Mutating an antibody Fv against a CBS domain-containing protein

The starting design was an antibody Fv placed against a CBS domain-containing protein from Oxalobacteraceae, or possibly one domain of it. Every structure and binding effect described here was computed, and none was measured.

Target: MPPKKPFKPFANEADVLEIGNLMLENRLDRITISGDVDLTADKAGLALARRLHAQLGAVVEALEARELPERLPPPDAETVDNPFV

Starting design: VH: EVQLQESGPSLVKPSQTLSLTCSVTGDSITRNLSSWIRKFPGNKLEYMGYISPLGITGYHPSLKSRISITRDTSKNQYYLQLNSVTTEDTATYYCARRSLEYWGQGTSVTVSS VL: DIVLTQSPATLSVTPGDSVSLSCRASQSIEDLLHWYQQKSHESPRLLIKYASTLESGIPSRFSGSGSGTDFTLSINSVETEDFGMYFCQQNEELIKTFGGGTKLEIK

Predicted starting complex, target first:
């Protein structure tokens, strides 16, 4: 079985990851996190928390590994094409 | 309370385009993944595709050449278009959200001459 | 592509019996498997998420177990309202996959 494609922070403008009901959506200059999730105090909640923690750790590592500006300019509001009319 | 309602035609002729609307109340479609699912005669479920909070879409590989999922965030609605339908597209169509926790009632679509 | 195989296809029981439904994944999906019930003329209803977490409002006679590739939905003391279709669904990938279903019917 081929392994699943990892979510590589800031590597593309298209990868989406679902952790519980949270959505992580990749961009080259940012990651958008949307939604909500209950981290219940049980084994299932721990497993979900570990997935979230691991993913946020990968984001931190990716940011620490590059030279960062103090602040990005405001995003371009017209960068997303609608594939349907 | 989050509610989803499918709407659209119940009968479509072969080769035409099936167009369905999911109207969402009680939550914003920009907060979670929005999905379309269908159930064929014989009780088989097929996940058709999604649109993400930022508008990124993904589709079942067998539908990729004929499917489009879009949305109108101002109306809190998202849409399914399935082109070039055949009788094999006869199914009950559902919209669903939040990792398929919330489902619409479903809308029956028959593709027939 | 993750294939889910449900067995048996049909399970005929008398109310009060305890039953187990199987779902097997073609590759490991950890605990990212959900169970749904669908009765005639109704939408699917989420019963169990993450293999074993009972959804709010679902009776405690339902339980789920398993991880990796082998998963089980158990119903302790089936009630008449429990007859219908049961589907497993993988949530490892964004393009979800459903099993073929198990029909639970009265003997």
């Amino acid at each position: 079985m081929p392994p699943k494609k990892p979510f590589k922070p800031f590597a593309n403008e298209a990868d989406v990851l679902e952790i519980g009901n949270l959505m992580l959506e990749n961009r080259l200059d940012r990651i958008t996190i949307s939604g909500d999730v209950d981290l219940t105090a049980d084994k299932a909640g721990l497993a979900l928390a570990r997935r979230l923690h691991a993913q946020l750790g990968a984001v931190v590592e990716a940011l620490e590994a590059r030279e960062l500006p103090e602040r990005l300019p405001p995003p371009d509001a017209e960068t997303v094409d609608n594939p349907f009319v | 309370e989050v509610q989803l309602q499918e709407s659209g035609p119940s009968l479509v002729k072969p080769s035409q385009t099936l167009s369905l609307t999911c109207s969402v109340t009680g939550d914003s479609i920009t907060r979670n993944l929005s999905s379309w699912i269908r159930k064929f005669p014989g009780n088989k479920l097929e996940y058709m595709g999604y649109i993400s909070p930022l508008g990124i879409t993904g589709y079942h590989p067998s539908l990729k050449s004929r499917i489009s999922i879009t949305r109108d965030t101002s109306k809190n609605q998202y849409y399914l278009q399935l082109n070039s339908v055949t009788t094999e597209d006869t199914a009950t169509y559902y919209c669903a959200r939040r990792s398929l926790e919330y489902w619409g009632q479903g809308t029956s679509v028959t593709v027939s001459s | 592509d993750i294939v889910l195989t449900q067995s048996p296809a049909t399970l005929s029981v008398t109310p009060g019996d305890s039953v187990s439904l199987s779902c097997r994944a073609s590759q490991s999906i950890e605990d990212l498997l959900h169970w749904y019930q669908q009765k005639s003329h109704e939408s699917p209803r989420l019963l169990i998420k993450y293999a074993s977490t009972l959804e709010s409002g679902i009776p405690s006679r339902f339980s789920g177990s398993g991880s990796g590739t082998d998963f089980t939905l158990s119903i302790n003391s089936v009630e008449t309202e429990d007859f219908g279709m049961y589907f497993c669904q993988q949530n490892e990938e964004l393009i979800k996959t459903f099993g073929g279903g198990t029909k639970l019917e009265i003997k």

Residues are numbered sequentially along each chain. VH sat across the target's strands and adjoining loops, with Leu33 and Pro53 against target Met23, Ser52 and Leu54 hydrogen bonding to target Glu25, and Arg98 paired with target Asp36. VL Leu94 and Lys96 met target Val16 and Glu18, while VL Glu30 and Asp31 formed salt bridges with Arg51 on a target helix. Each variant was compared with the parent, meaning the best design up to that point.

1. Tryptophan in place of VH Glu101 came out level with the parent in the prediction. The glutamate had only grazed target Asn21, and the indole packed against it. The added contact in CDR-H3 brought no evident benefit, and the parent stayed.

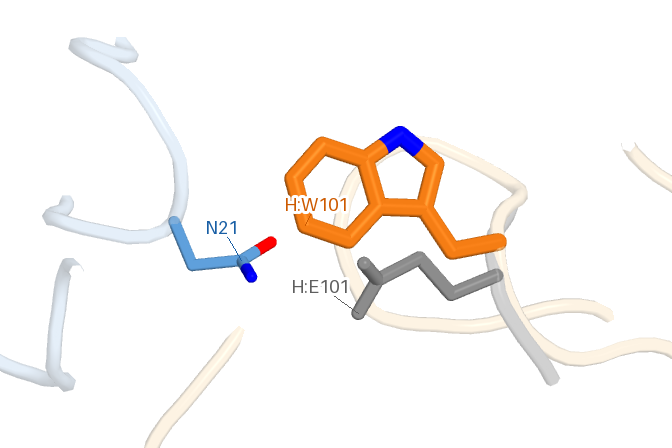
Tryptophan in place of VH Glu101 near target Asn21, with the old side chain gray, the new one orange and target residues blue. Only one of the repeated predictions is pictured each time, with dashes for its possible hydrogen bonds; the text follows the consensus of the predictions, so the two can differ.

2. With phenylalanine in place of VH Leu33, the variant came out behind in the prediction and was dropped. The ring extended leucine's contact with target Met23 to Val16 and Glu18. However, VH Pro53 lost target Ser34, and VH Ser99 lost its hydrogen bond to the target's Gly20 backbone. A rigid, bulky ring may have disturbed the surrounding fit.

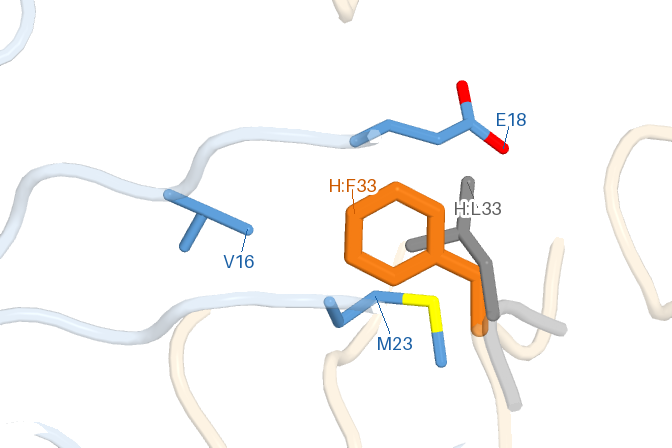
Phenylalanine in place of VH Leu33, with target Val16, Glu18 and Met23.

3. Serine in place of VL Glu92 made no real difference to the prediction. Packing against target Lys4 became a hydrogen bond to it, so either polar side chain seemed acceptable near the target's N-terminus. The glutamate stayed.

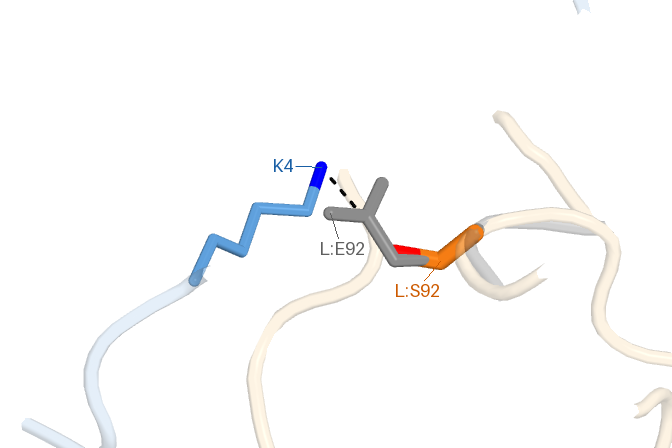
Serine in place of VL Glu92, with target Lys4.

4. Aspartate in place of VH Ser99, tyrosine in place of VL Leu32 and methionine in place of VL Glu92 together came out far behind in the prediction. The variant had no reliable docked arrangement and was discarded. Ser99 had hydrogen bonded to target Glu18, Asn21 and the Gly20 backbone, while Leu32 and Glu92 had rested on target Arg51 and Lys4. Repulsion between the new aspartate and Glu18 was plausible, but untested on its own.

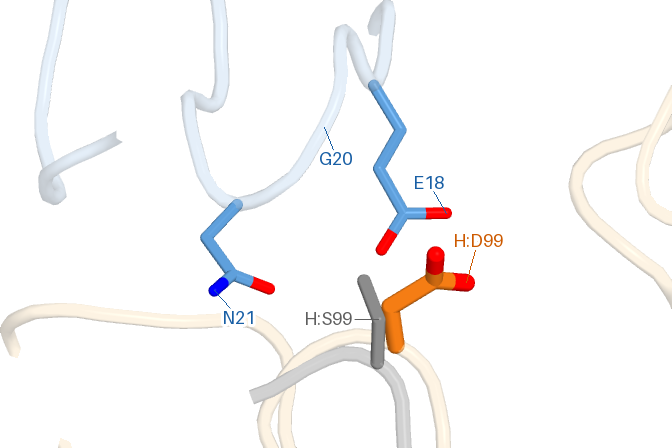
Aspartate in place of VH Ser99, with target Glu18, Gly20 and Asn21.

5. A variant with leucine in place of VH Arg98, asparagine in place of VH Ser99 and glycine in place of VL Leu94 came out behind in the prediction. Leucine still touched target Asn21 but could not replace the salt bridge to Asp36. Asparagine lost serine's hydrogen bonds, and glycine gave up most of the packing on target Val16 and Glu18. The pose shifted, adding some VH contacts but separating VL Glu30 from target Arg51. Any of these losses could have mattered, and the parent remained.

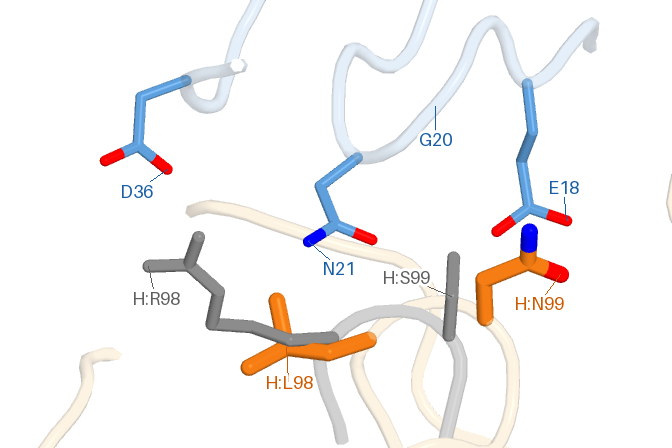
Asparagine in place of VH Ser99 and leucine in place of VH Arg98, with target Glu18, Gly20, Asn21 and Asp36.

6. The prediction was about even for tyrosine in place of VH Arg31, which was not kept. Both residues hydrogen bonded to target Gly35 from backbone to backbone, which probably explained why the side chain mattered little. VH Pro53 lost target Ser34 without apparent cost.

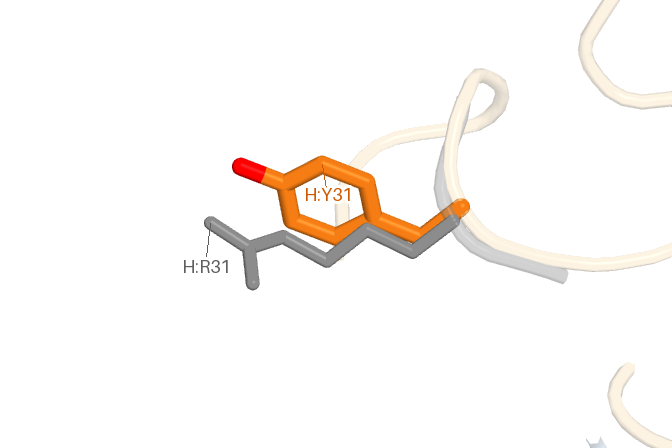
Tyrosine in place of VH Arg31, with no target residue close enough to be drawn.

7. Serine in place of VH Thr30, glutamine in place of VH Ile56 and methionine in place of VL Leu94 together came out ahead in the prediction, and this became the parent. Serine gave up a faint contact with target Ser34. Glutamine retained the packing on target Val16, reached Ala14 and hydrogen bonded to the Glu13 backbone. Methionine's longer, flexible side chain lay along the target strand, adding Leu17 to Val16 and Glu18. VH Tyr50 also settled against Val16. Broader coverage of this strand may have helped, though the variant could not apportion the credit.

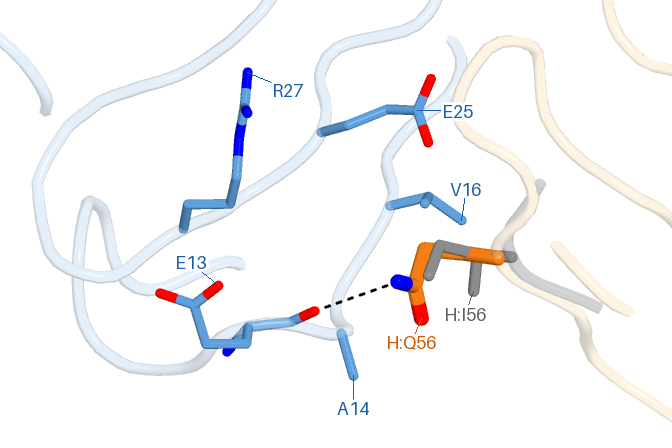
Glutamine in place of VH Ile56, with target Glu13, Ala14, Val16, Glu25 and Arg27.

8. Putting threonine back in place of VH Ser30 left the prediction essentially unchanged. Threonine again brushed target Ser34, whereas serine had no consistent contact. This peripheral position seemed to contribute little, and serine stayed.

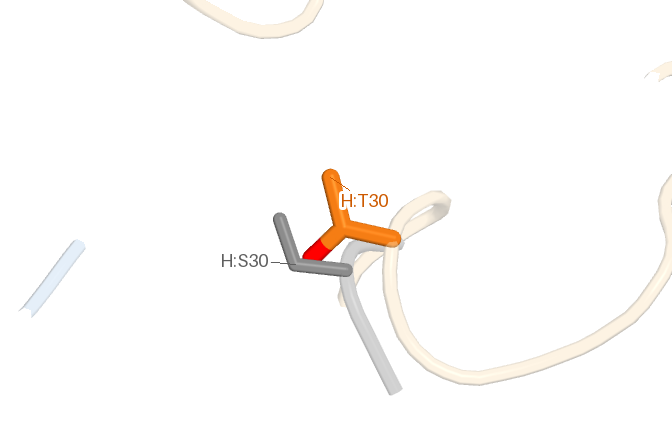
Threonine in place of VH Ser30, with no target residue near enough to show.

9. Lysine in place of VH Ser52 came out far behind in the prediction and was rejected. Serine had hydrogen bonded to target Glu25, and with lysine no dependable pose emerged. A positive charge beside a glutamate can look attractive, but this spot in CDR-H2 probably had room only for a short side chain.

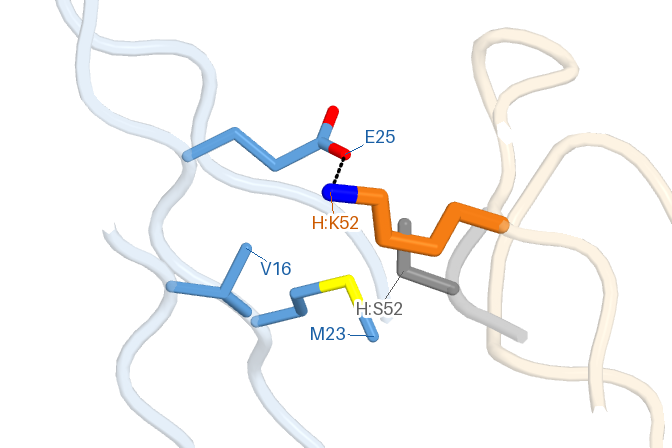
Lysine in place of VH Ser52, with target Val16, Met23 and Glu25.

10. Restoring isoleucine in place of VH Gln56 came out roughly level in the prediction, so glutamine was retained. Isoleucine packed on target Ala14 and Val16 but could not make the hydrogen bond to Glu13, which thus appeared dispensable. Together with variant 8, this pointed toward VL Met94 as the source of the earlier gain, although that mutation was never tested alone.

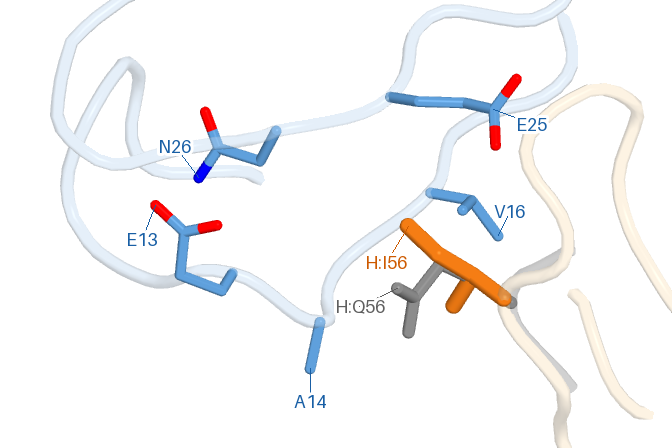
Isoleucine in place of VH Gln56, with target Glu13, Ala14, Val16, Glu25 and Asn26.

11. Lysine in place of VH Asn32 put the variant behind in the prediction, and it was set aside. A hydrogen bond to the target's Asn21 backbone was traded for a salt bridge with Asp36. VH Arg31, Pro53 and Gln56 also lost their contacts with target Gly35, Ser34 and Ala14, respectively. Since VH Arg98 already paired with Asp36, another cation may have offered too little to repay the disturbance.

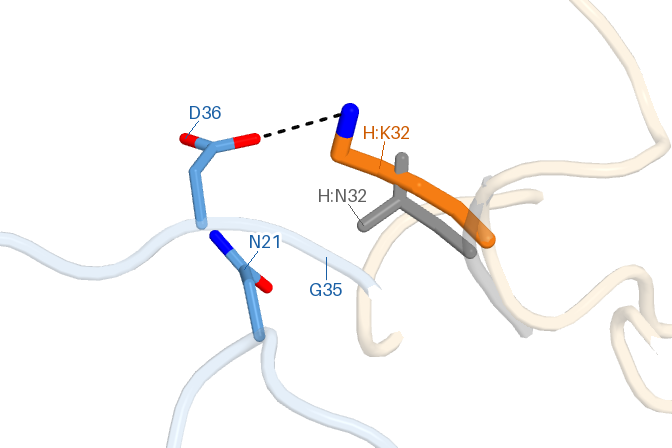
Lysine in place of VH Asn32, with target Asn21, Gly35 and Asp36.

12. Combining tryptophan in place of VH Leu54, leucine in place of VH Arg98 and methionine in place of VL Glu92 left the variant far behind in the prediction. It could not be placed on the target with confidence and was dropped. In the parent, Leu54 had fitted against target Glu25 and Thr32, while Arg98 and Glu92 had formed salt bridges with target Asp36 and Lys4. Crowding by the indole, the lost charges, or both could have been responsible.

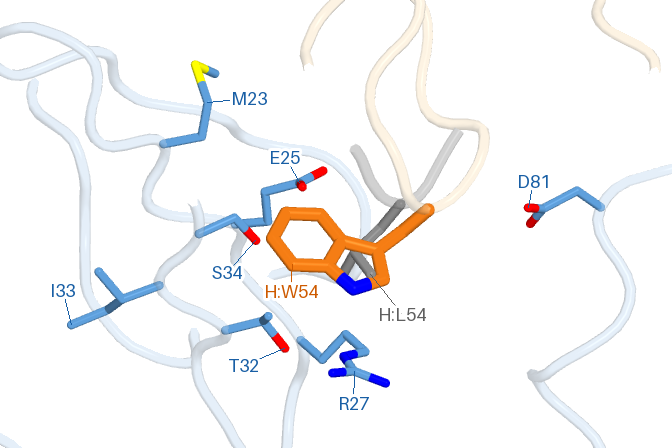
Tryptophan in place of VH Leu54, laid onto the earlier design's pose, with nearby target residues including Met23, Glu25, Arg27 and Thr32.

13. Alanine in place of VH Pro53, asparagine in place of VH Ser99 and lysine in place of VL Glu30 came out far behind in the prediction, leaving the parent unchanged. Alanine made a backbone hydrogen bond to target Glu25 but lost proline's packing on Met23 and Ser34. Asparagine again failed to reproduce serine's hydrogen bonds. Lysine removed the salt bridge to target Arg51, as expected from a charge reversal. CDR-H1 also lost its hydrogen bonds to the target backbone, so no single cause stood out.

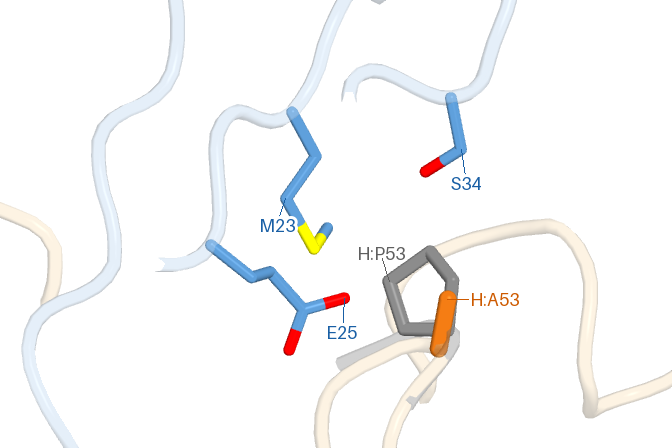
Alanine in place of VH Pro53, with target Met23, Glu25 and Ser34.

14. With aspartate in place of VH Leu33, phenylalanine in place of VL Tyr50 and glutamine in place of VL Asn91, the design came out far behind in the prediction and was discarded. Phenylalanine packed more closely on target Gly20, and glutamine kept a hydrogen bond to target Glu18 while adding one to the Gly20 backbone. The aspartate still touched target Met23 but put a negative charge near Glu18. That repulsion was the likeliest culprit, though it was not isolated.

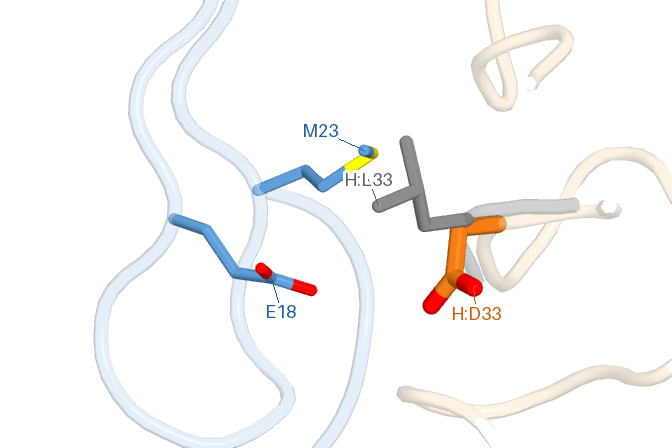
Aspartate in place of VH Leu33, with target Glu18 and Met23.

15. Methionine in place of VH Leu33 came out neither ahead nor behind in the prediction. It packed on target Met23 as leucine had, and leucine stayed. Read alongside the phenylalanine and aspartate variants, this suggested a preference for a medium-sized, nonaromatic hydrophobic side chain.

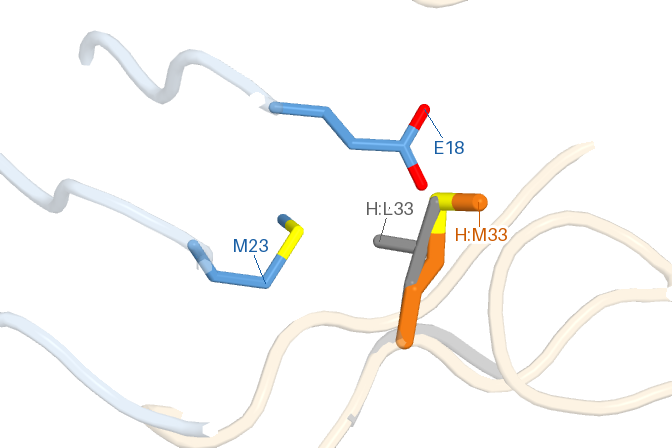
Methionine in place of VH Leu33, with target Glu18 and Met23.

16. Tyrosine in place of VL Asp31 came out ahead in the prediction and was kept. Although the aspartate had paired with target Arg51 at the start, in the parent it merely skimmed Ala47. Tyrosine packed on target Lys43, Ala44 and Ala47, where small alanines and a lysine's hydrocarbon stem could offer a ring a good surface. The pose shifted, bringing VL Tyr50 onto target Leu48, while VH Arg31 and Asn32 lost their hydrogen bonds to the target backbone and VH Pro53 left Ser34. The helix packing apparently outweighed those losses.

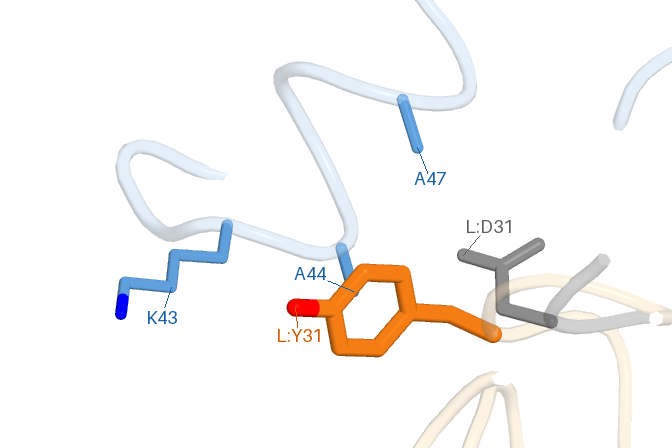
Tyrosine in place of VL Asp31, with target Lys43, Ala44 and Ala47.

Variant 16 was the best overall, coming out far ahead of the start in the prediction, with a confidently modelled interface. It carried the mutations to VH Ser30, VH Gln56, VL Tyr31 and VL Met94.

Final design: VH: EVQLQESGPSLVKPSQTLSLTCSVTGDSISRNLSSWIRKFPGNKLEYMGYISPLGQTGYHPSLKSRISITRDTSKNQYYLQLNSVTTEDTATYYCARRSLEYWGQGTSVTVSS VL: DIVLTQSPATLSVTPGDSVSLSCRASQSIEYLLHWYQQKSHESPRLLIKYASTLESGIPSRFSGSGSGTDFTLSINSVETEDFGMYFCQQNEEMIKTFGGGTKLEIK

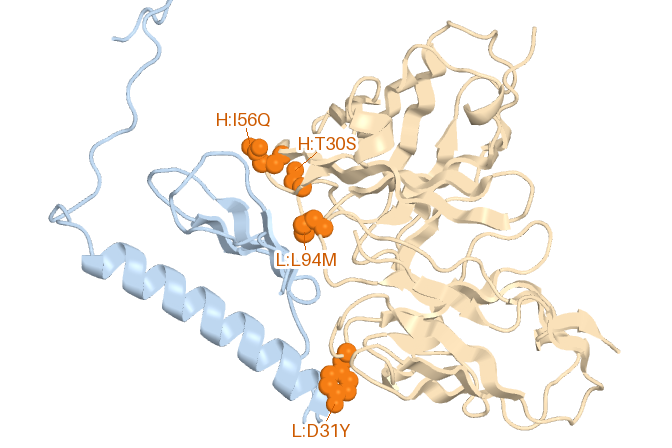
The whole final complex, with the target pale blue, the binder pale orange and side chains that differ from the start as orange spheres.

The predictions favored a binder that covered both the target's strands and its helix. That meant an aromatic ring at VL 31 against target Lys43, Ala44 and Ala47, probably methionine at VL 94 along target Val16 to Glu18, and leucine or methionine at VH 33 on target Met23. Target Glu25 suited a small hydrogen-bonding residue at VH 52, flanked by VH Pro53 and Leu54.

The favored design also matched the target's charges, with VH Arg98 at Asp36, VL Lys96 at Glu18, and VL Glu30 and Glu92 at Arg51, and it kept VH Ser99 bonded to target Asn21. None of these was shown to be essential on its own. VH 30, 31, 56 and 101 tolerated the alternatives tried. The predictions argued against lysine at VH 32 or 52, phenylalanine at VH 33 and, less directly, new acidic side chains near target Glu18.